Client: What surface does this nanobody cover on its target, a DUF2442 domain-containing protein from Thermoleophilia?

Target: MLRVTEVETLDGHRLRVGFNDGVVRDVDCSFLLHGTLGEPLRDPDYFKQARVDEEARTVVWPNGLDPAPELLHGDNEPATPKRSRSTAIQA

Starting nanobody: QVQLVESGGGLVQAGDSLRVSCAGSGFIFSFYTMGWFRQAPGKEREFVASINSGGKTNYADSVRGRFTISRDNAESMMYLQMNSLKPEDTAVYYCAASFFSSARLRNSDNYFYWGQGTQVTVSS

Consultant: It covers a leucine-rich patch bordered by loops and acidic residues, mainly using CDR3. All structures and binding effects here are computed, and none has been measured. Numbering runs sequentially along each chain.

Client: What does N110D do in the binder's CDR3?

Consultant: N110 hydrogen-bonds to the backbone of target T36 and L37. Predicted binding is essentially unchanged, so the start remains the working design. Aspartate keeps those bonds, probably because it is similarly small and polar.

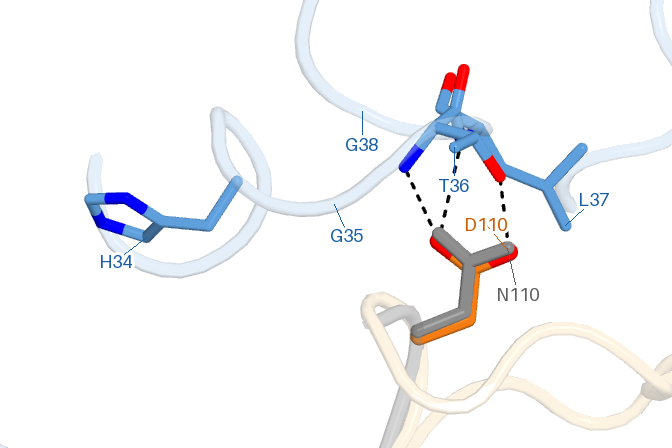
N110D beside target G35, T36 and L37, with the old side chain gray, the new one orange and target residues blue. Only one of the repeated predictions is pictured each time, with dashes for its possible hydrogen bonds; some don't hold up in repeat predictions, and the text doesn't count them.

Client: And S101R?

Consultant: S101 pairs backbone to backbone with target D66. The model rates binding about the same, and serine stays. Arginine forms a salt bridge with D66 but loses the backbone pairing, perhaps an even trade.

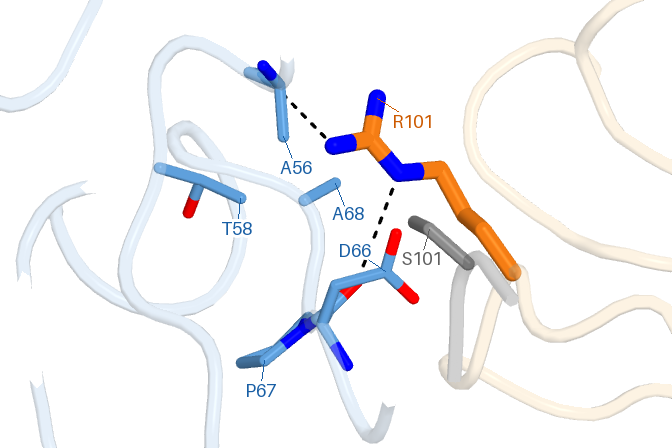
S101R near target A56 and D66.

Client: What about G54R with F112T?

Consultant: G54 in CDR2 has no stable contact, while F112 rests against target H34. Predicted binding improves, and both changes enter the working design. The pose shifts: T112 hydrogen-bonds to H34, binder F99 and F100 also reach it, and R54 only grazes the target. Either change could be responsible.

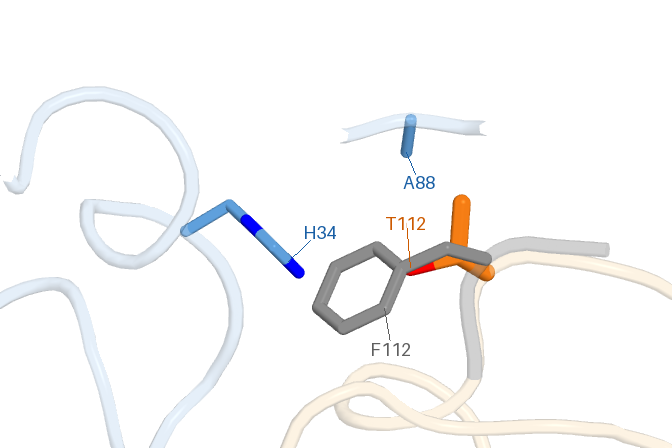
F112T with target H34 and A88.

Client: How does N110V fare?

Consultant: N110 still holds the backbone of target T36 and L37. Predicted binding is greatly reduced, so N110 stays. The model cannot place this variant reliably, plausibly because valine's side chain cannot form those hydrogen bonds.

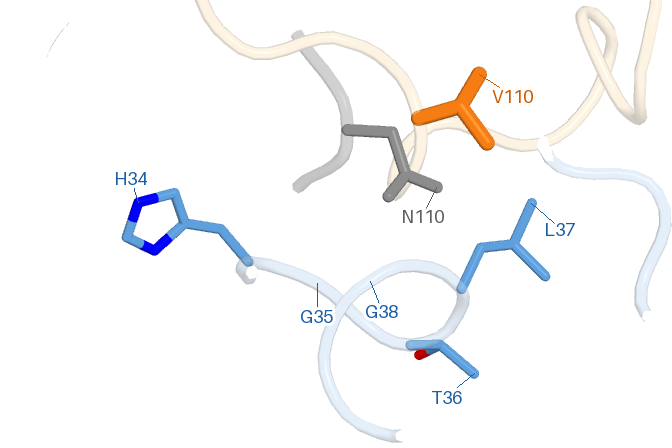
N110V at the target's H34 to G38 stretch.

Client: Suppose Y32W comes with F99Y?

Consultant: Y32 touches target L71 and N76, and F99 lies against target F31, H34 and L71. By the model, this variant is less likely to bind, and it is dropped. No dependable pose emerges. The larger rings may crowd the interface, though neither can be singled out.

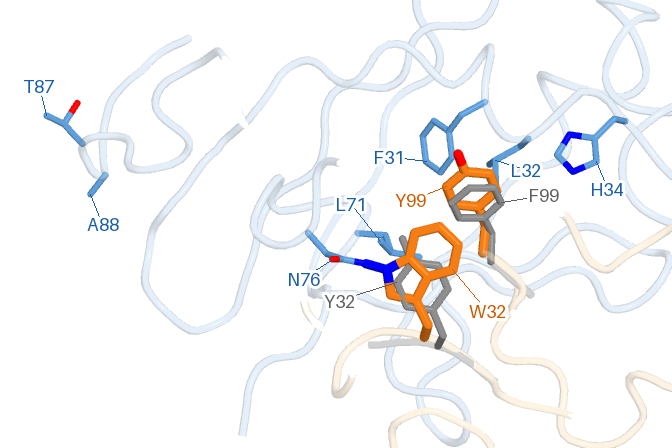
Y32W and F99Y near target F31, H34, L71 and N76.

Client: And I28T with T112Y?

Consultant: I28 brushes target D75 and N76, and T112 hydrogen-bonds to target H34. This step improves predicted binding, and both changes carry forward. In a shifted pose, Y112 lies against H34, possibly giving it a broader surface, while T28 has no steady partner.

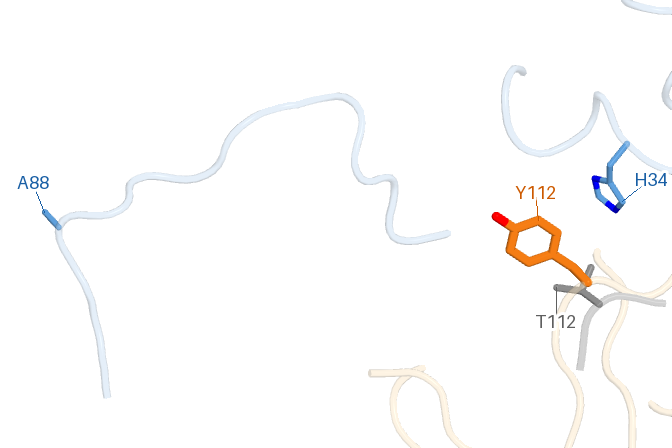
T112Y with target H34 and A88.

Client: What happens with F99Y and F100T?

Consultant: F99 contacts target F31, H34 and L71, and F100 sits among target L32, H34, L37 and L65. Predicted binding is reduced, so both phenylalanines stay. Y99 still meets the patch, but T100 keeps only L37 while bonding to target D66, and binder D109 releases target T36. Lost hydrophobic coverage may contribute.

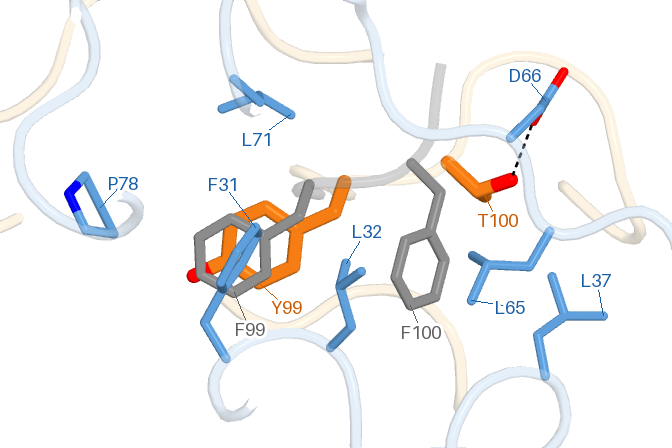
F99Y and F100T among target F31, L32, L37, L65 and L71.

Client: What about S101N?

Consultant: S101 has its backbone pairing with target D66. The variant is more likely to bind, by the model, and becomes the working design. Asparagine preserves the pairing and nestles against target D66 and A68, which probably makes a closer fit.

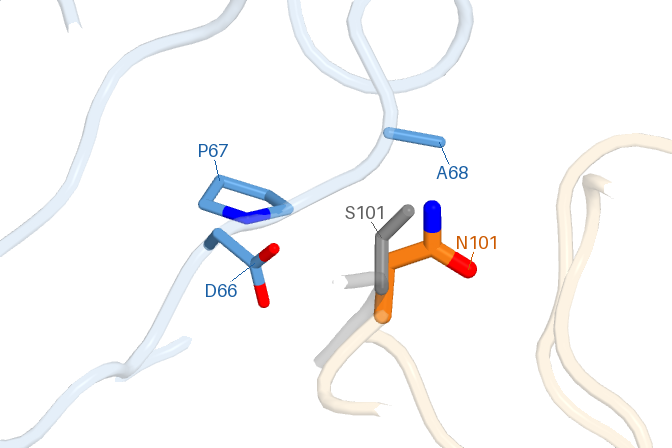
S101N beside target D66, P67 and A68.

Client: And R54D together with N101S?

Consultant: R54 now forms a salt bridge with target E70, and N101 touches target D66 and A68. Predicted binding falls, and neither change is kept. S101 hydrogen-bonds to D66 but leaves A68, while D54 finds no partner. An acid may be unwelcome near E70, but this step also undoes the previous gain.

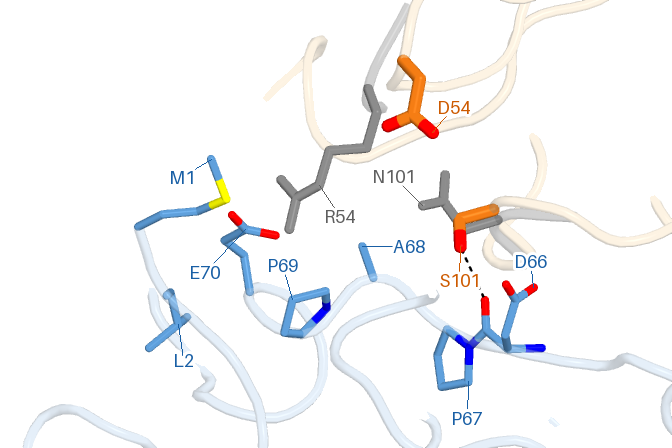
R54D and N101S near target D66, A68 and E70.

Client: How does F99L do?

Consultant: F99 spans target F31, H34 and L71. Leucine reduces predicted binding and is set aside. It exchanges H34 for target P78, the pose shifts, and binder R54 loses its salt bridge. Ring shape seems to matter as well as hydrophobicity.

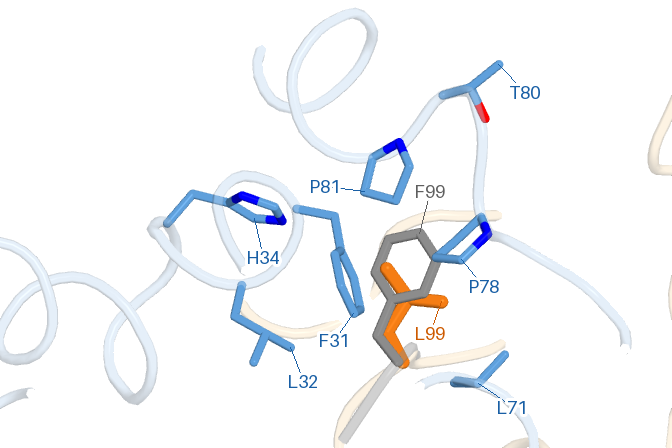
F99L among target F31, H34, L71 and P78.

Client: What about F100T with Y111F?

Consultant: F100 covers target L32, H34, L37 and L65, whereas Y111 has no lasting contact. The model makes this variant far less likely to bind, so the working design stands. T100 bonds to target D66 but retains only L65 from that cluster. The missing ring is the likelier cause, though it is not tested alone.

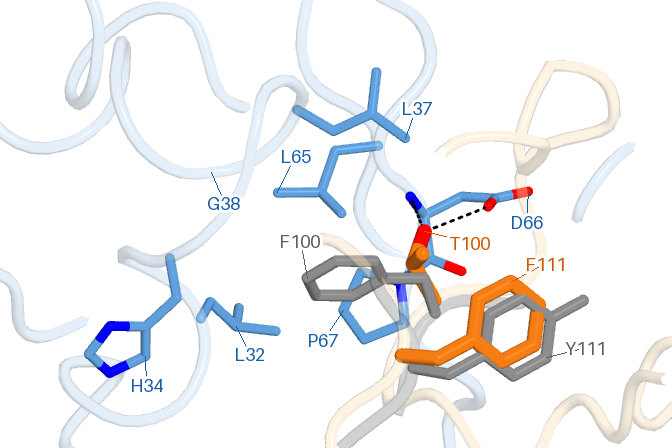
F100T and Y111F near target L32, L37, L65 and D66.

Client: And F31A in the binder's CDR1?

Consultant: Binder F31 leans on target E70, L71 and E77. Predicted binding is reduced, and phenylalanine stays. Alanine reaches only L71, presumably being too short to cover this edge of the site.

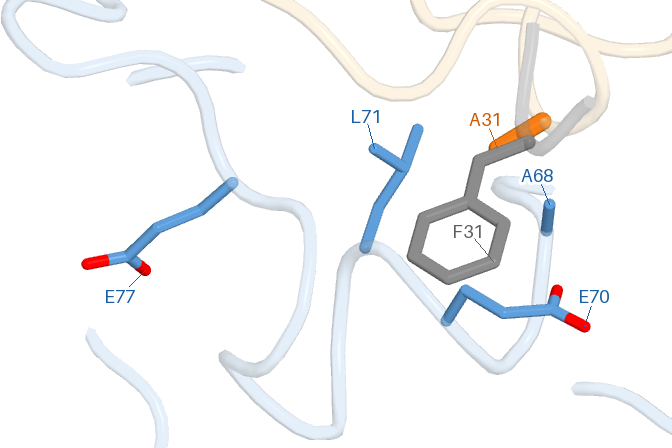
Binder F31A beside target E70, L71 and E77.

Client: What does F27D do?

Consultant: F27 rests on target P78. The change lowers predicted binding and is discarded. Aspartate makes no stable contact and the pose shifts, suggesting that a charge substitutes poorly for a ring against proline.

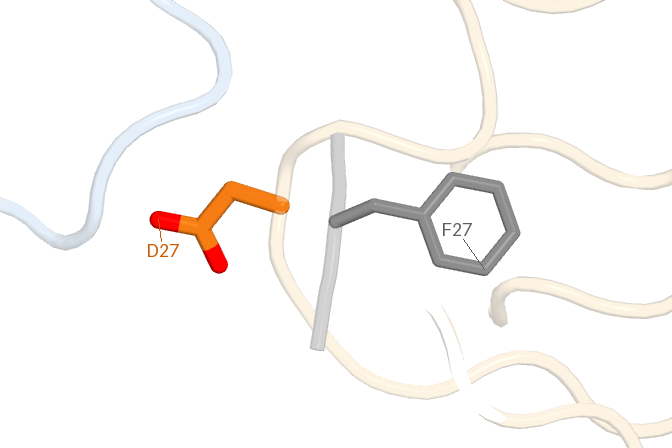
F27D, with the old binder overlaid on the new pose and no target residue near enough to draw.

Client: And S102M?

Consultant: S102 hydrogen-bonds through its backbone to target D66. Predicted binding is improved, so M102 joins the working design. It keeps that bond and reaches target L37, G64 and L65. Its flexible, nonpolar side chain probably extends coverage of the patch, outweighing the loss of binder R54's salt bridge.

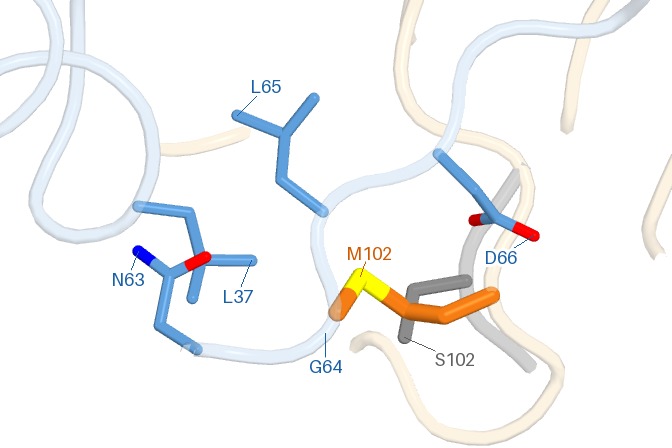
S102M near target L37, G64, L65 and D66.

Client: What about Y112F?

Consultant: Y112 lies against target H34. Modeled binding is reduced, and tyrosine is retained. F112 touches H34 and target P81, but binder F99 and F100 lose H34. The hydroxyl may help position the loop, though no direct contact explains how.

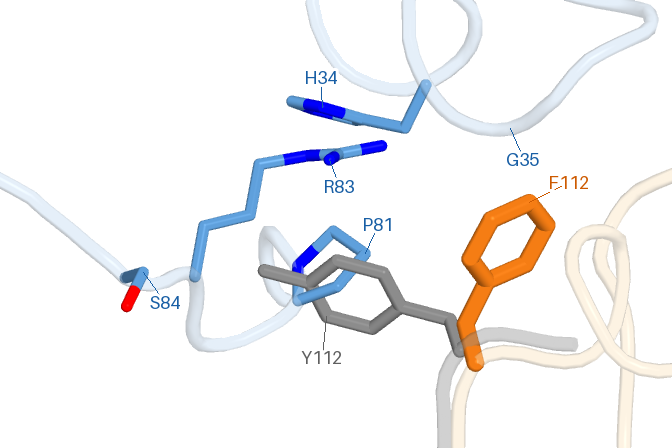
Y112F with target H34 and P81.

Client: Suppose binder F31I is paired with N110D?

Consultant: Binder F31 touches target E70 and L71, and N110 grips target T36 and L37. Predicted binding drops sharply, and neither change carries forward. Both replacements keep those partners, but the pose shifts and binder F99 and F100 leave target H34. N110D was neutral in the starting design, so suspicion falls on F31I or the combination.

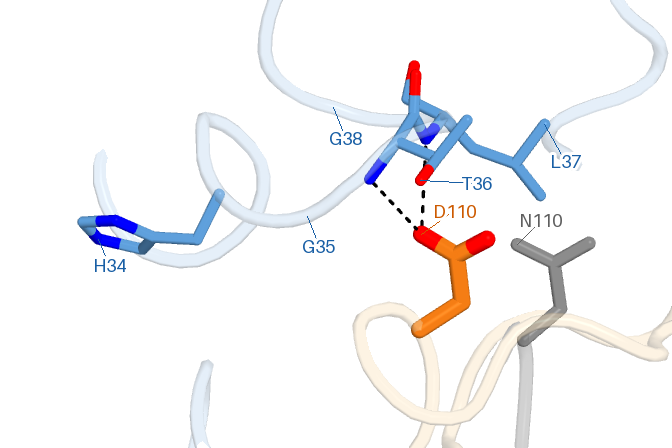
N110D beside target G35, T36 and L37.

Client: How does T28I fare?

Consultant: T28 now hydrogen-bonds to target E77. With isoleucine the nanobody is less likely to bind, by the model, so threonine stays. I28 meets target N76 instead, in a shifted pose. A small polar group appears to suit this acidic rim.

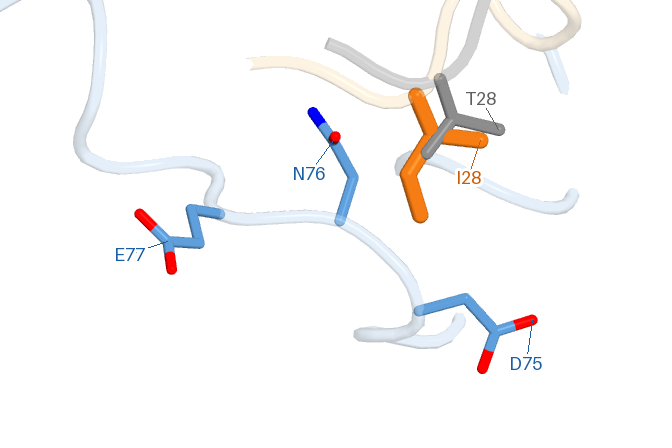
T28I near target D75, N76 and E77.

Client: And F99G with M102V?

Consultant: F99 contacts target F31, H34, L71 and A79, while M102 covers target L37, G64 and L65. Predicted binding is greatly reduced, and both changes are rejected. The nanobody sits differently, with G99 bonding to the backbone of target A68 and V102 missing L65. Shrinking both side chains probably leaves the patch poorly filled.

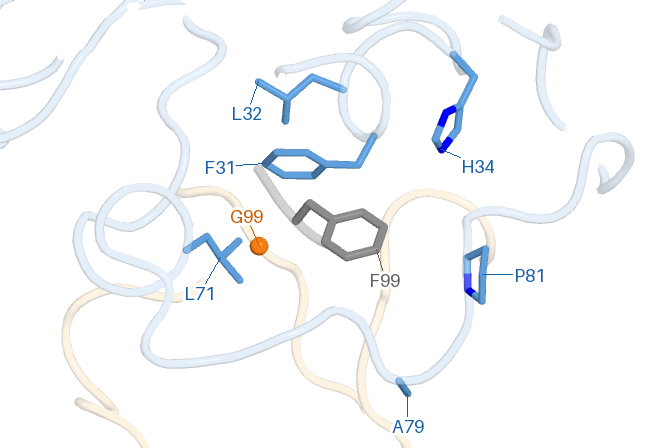
F99G among target F31, H34, L71 and A79.

Client: What about N110M?

Consultant: N110 hydrogen-bonds to target T36 and L37. Methionine makes binding far less likely in the model and is not kept. It touches target G35 and L37 without those bonds, and binder F100 loses L37. As with valine, a nonpolar side chain seems unable to satisfy this exposed backbone.

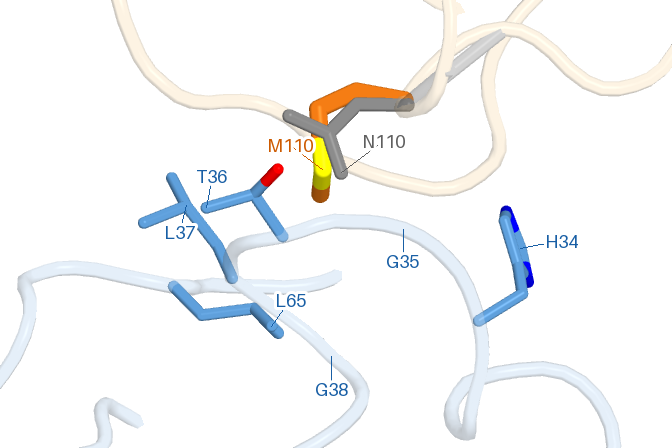
N110M beside target G35, T36 and L37.

Client: Which design comes out best overall?

Consultant: The one carrying I28T, G54R, S101N, S102M and F112Y, whose predicted binding is greatly improved over the start, with a confidently modeled interface.

Its sequence: QVQLVESGGGLVQAGDSLRVSCAGSGFTFSFYTMGWFRQAPGKEREFVASINSRGKTNYADSVRGRFTISRDNAESMMYLQMNSLKPEDTAVYYCAASFFNMARLRNSDNYYYWGQGTQVTVSS

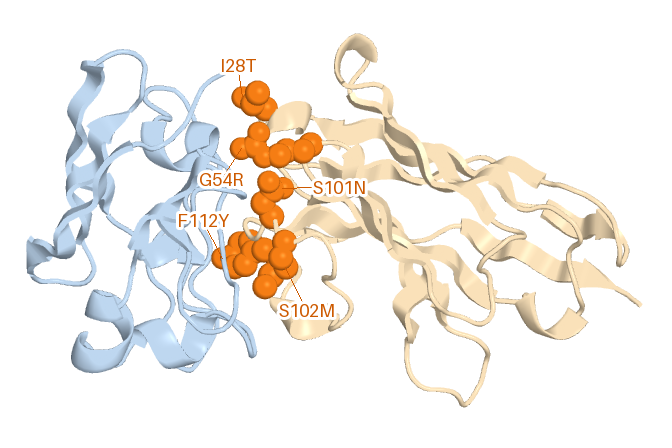
The final complex, with the target pale blue, the binder pale orange and side chains that differ from the start as orange spheres.

Client: So what does this target want from a binder?

Consultant: The predictions favor a hydrophobic center, with binder F99 and F100 over the target's leucines and H34, and M102 extending toward target G64 and L65. Hydrogen bonds flank it: binder D109 and a short polar residue at 110 hold the target's T36 loop, while N101 pairs with the backbone of target D66. Around the rim, they favor rings at binder 27 and 31, threonine at 28 and tyrosine at 112. Binder R54 is retained, but its own contribution is unresolved.

They argue against nonpolar side chains at 110, shrinking the rings at 31 or 99, and aspartate at 27. Combinations containing F100T or F99Y also fare poorly in the model, and an added salt bridge is no guarantee of better predicted binding.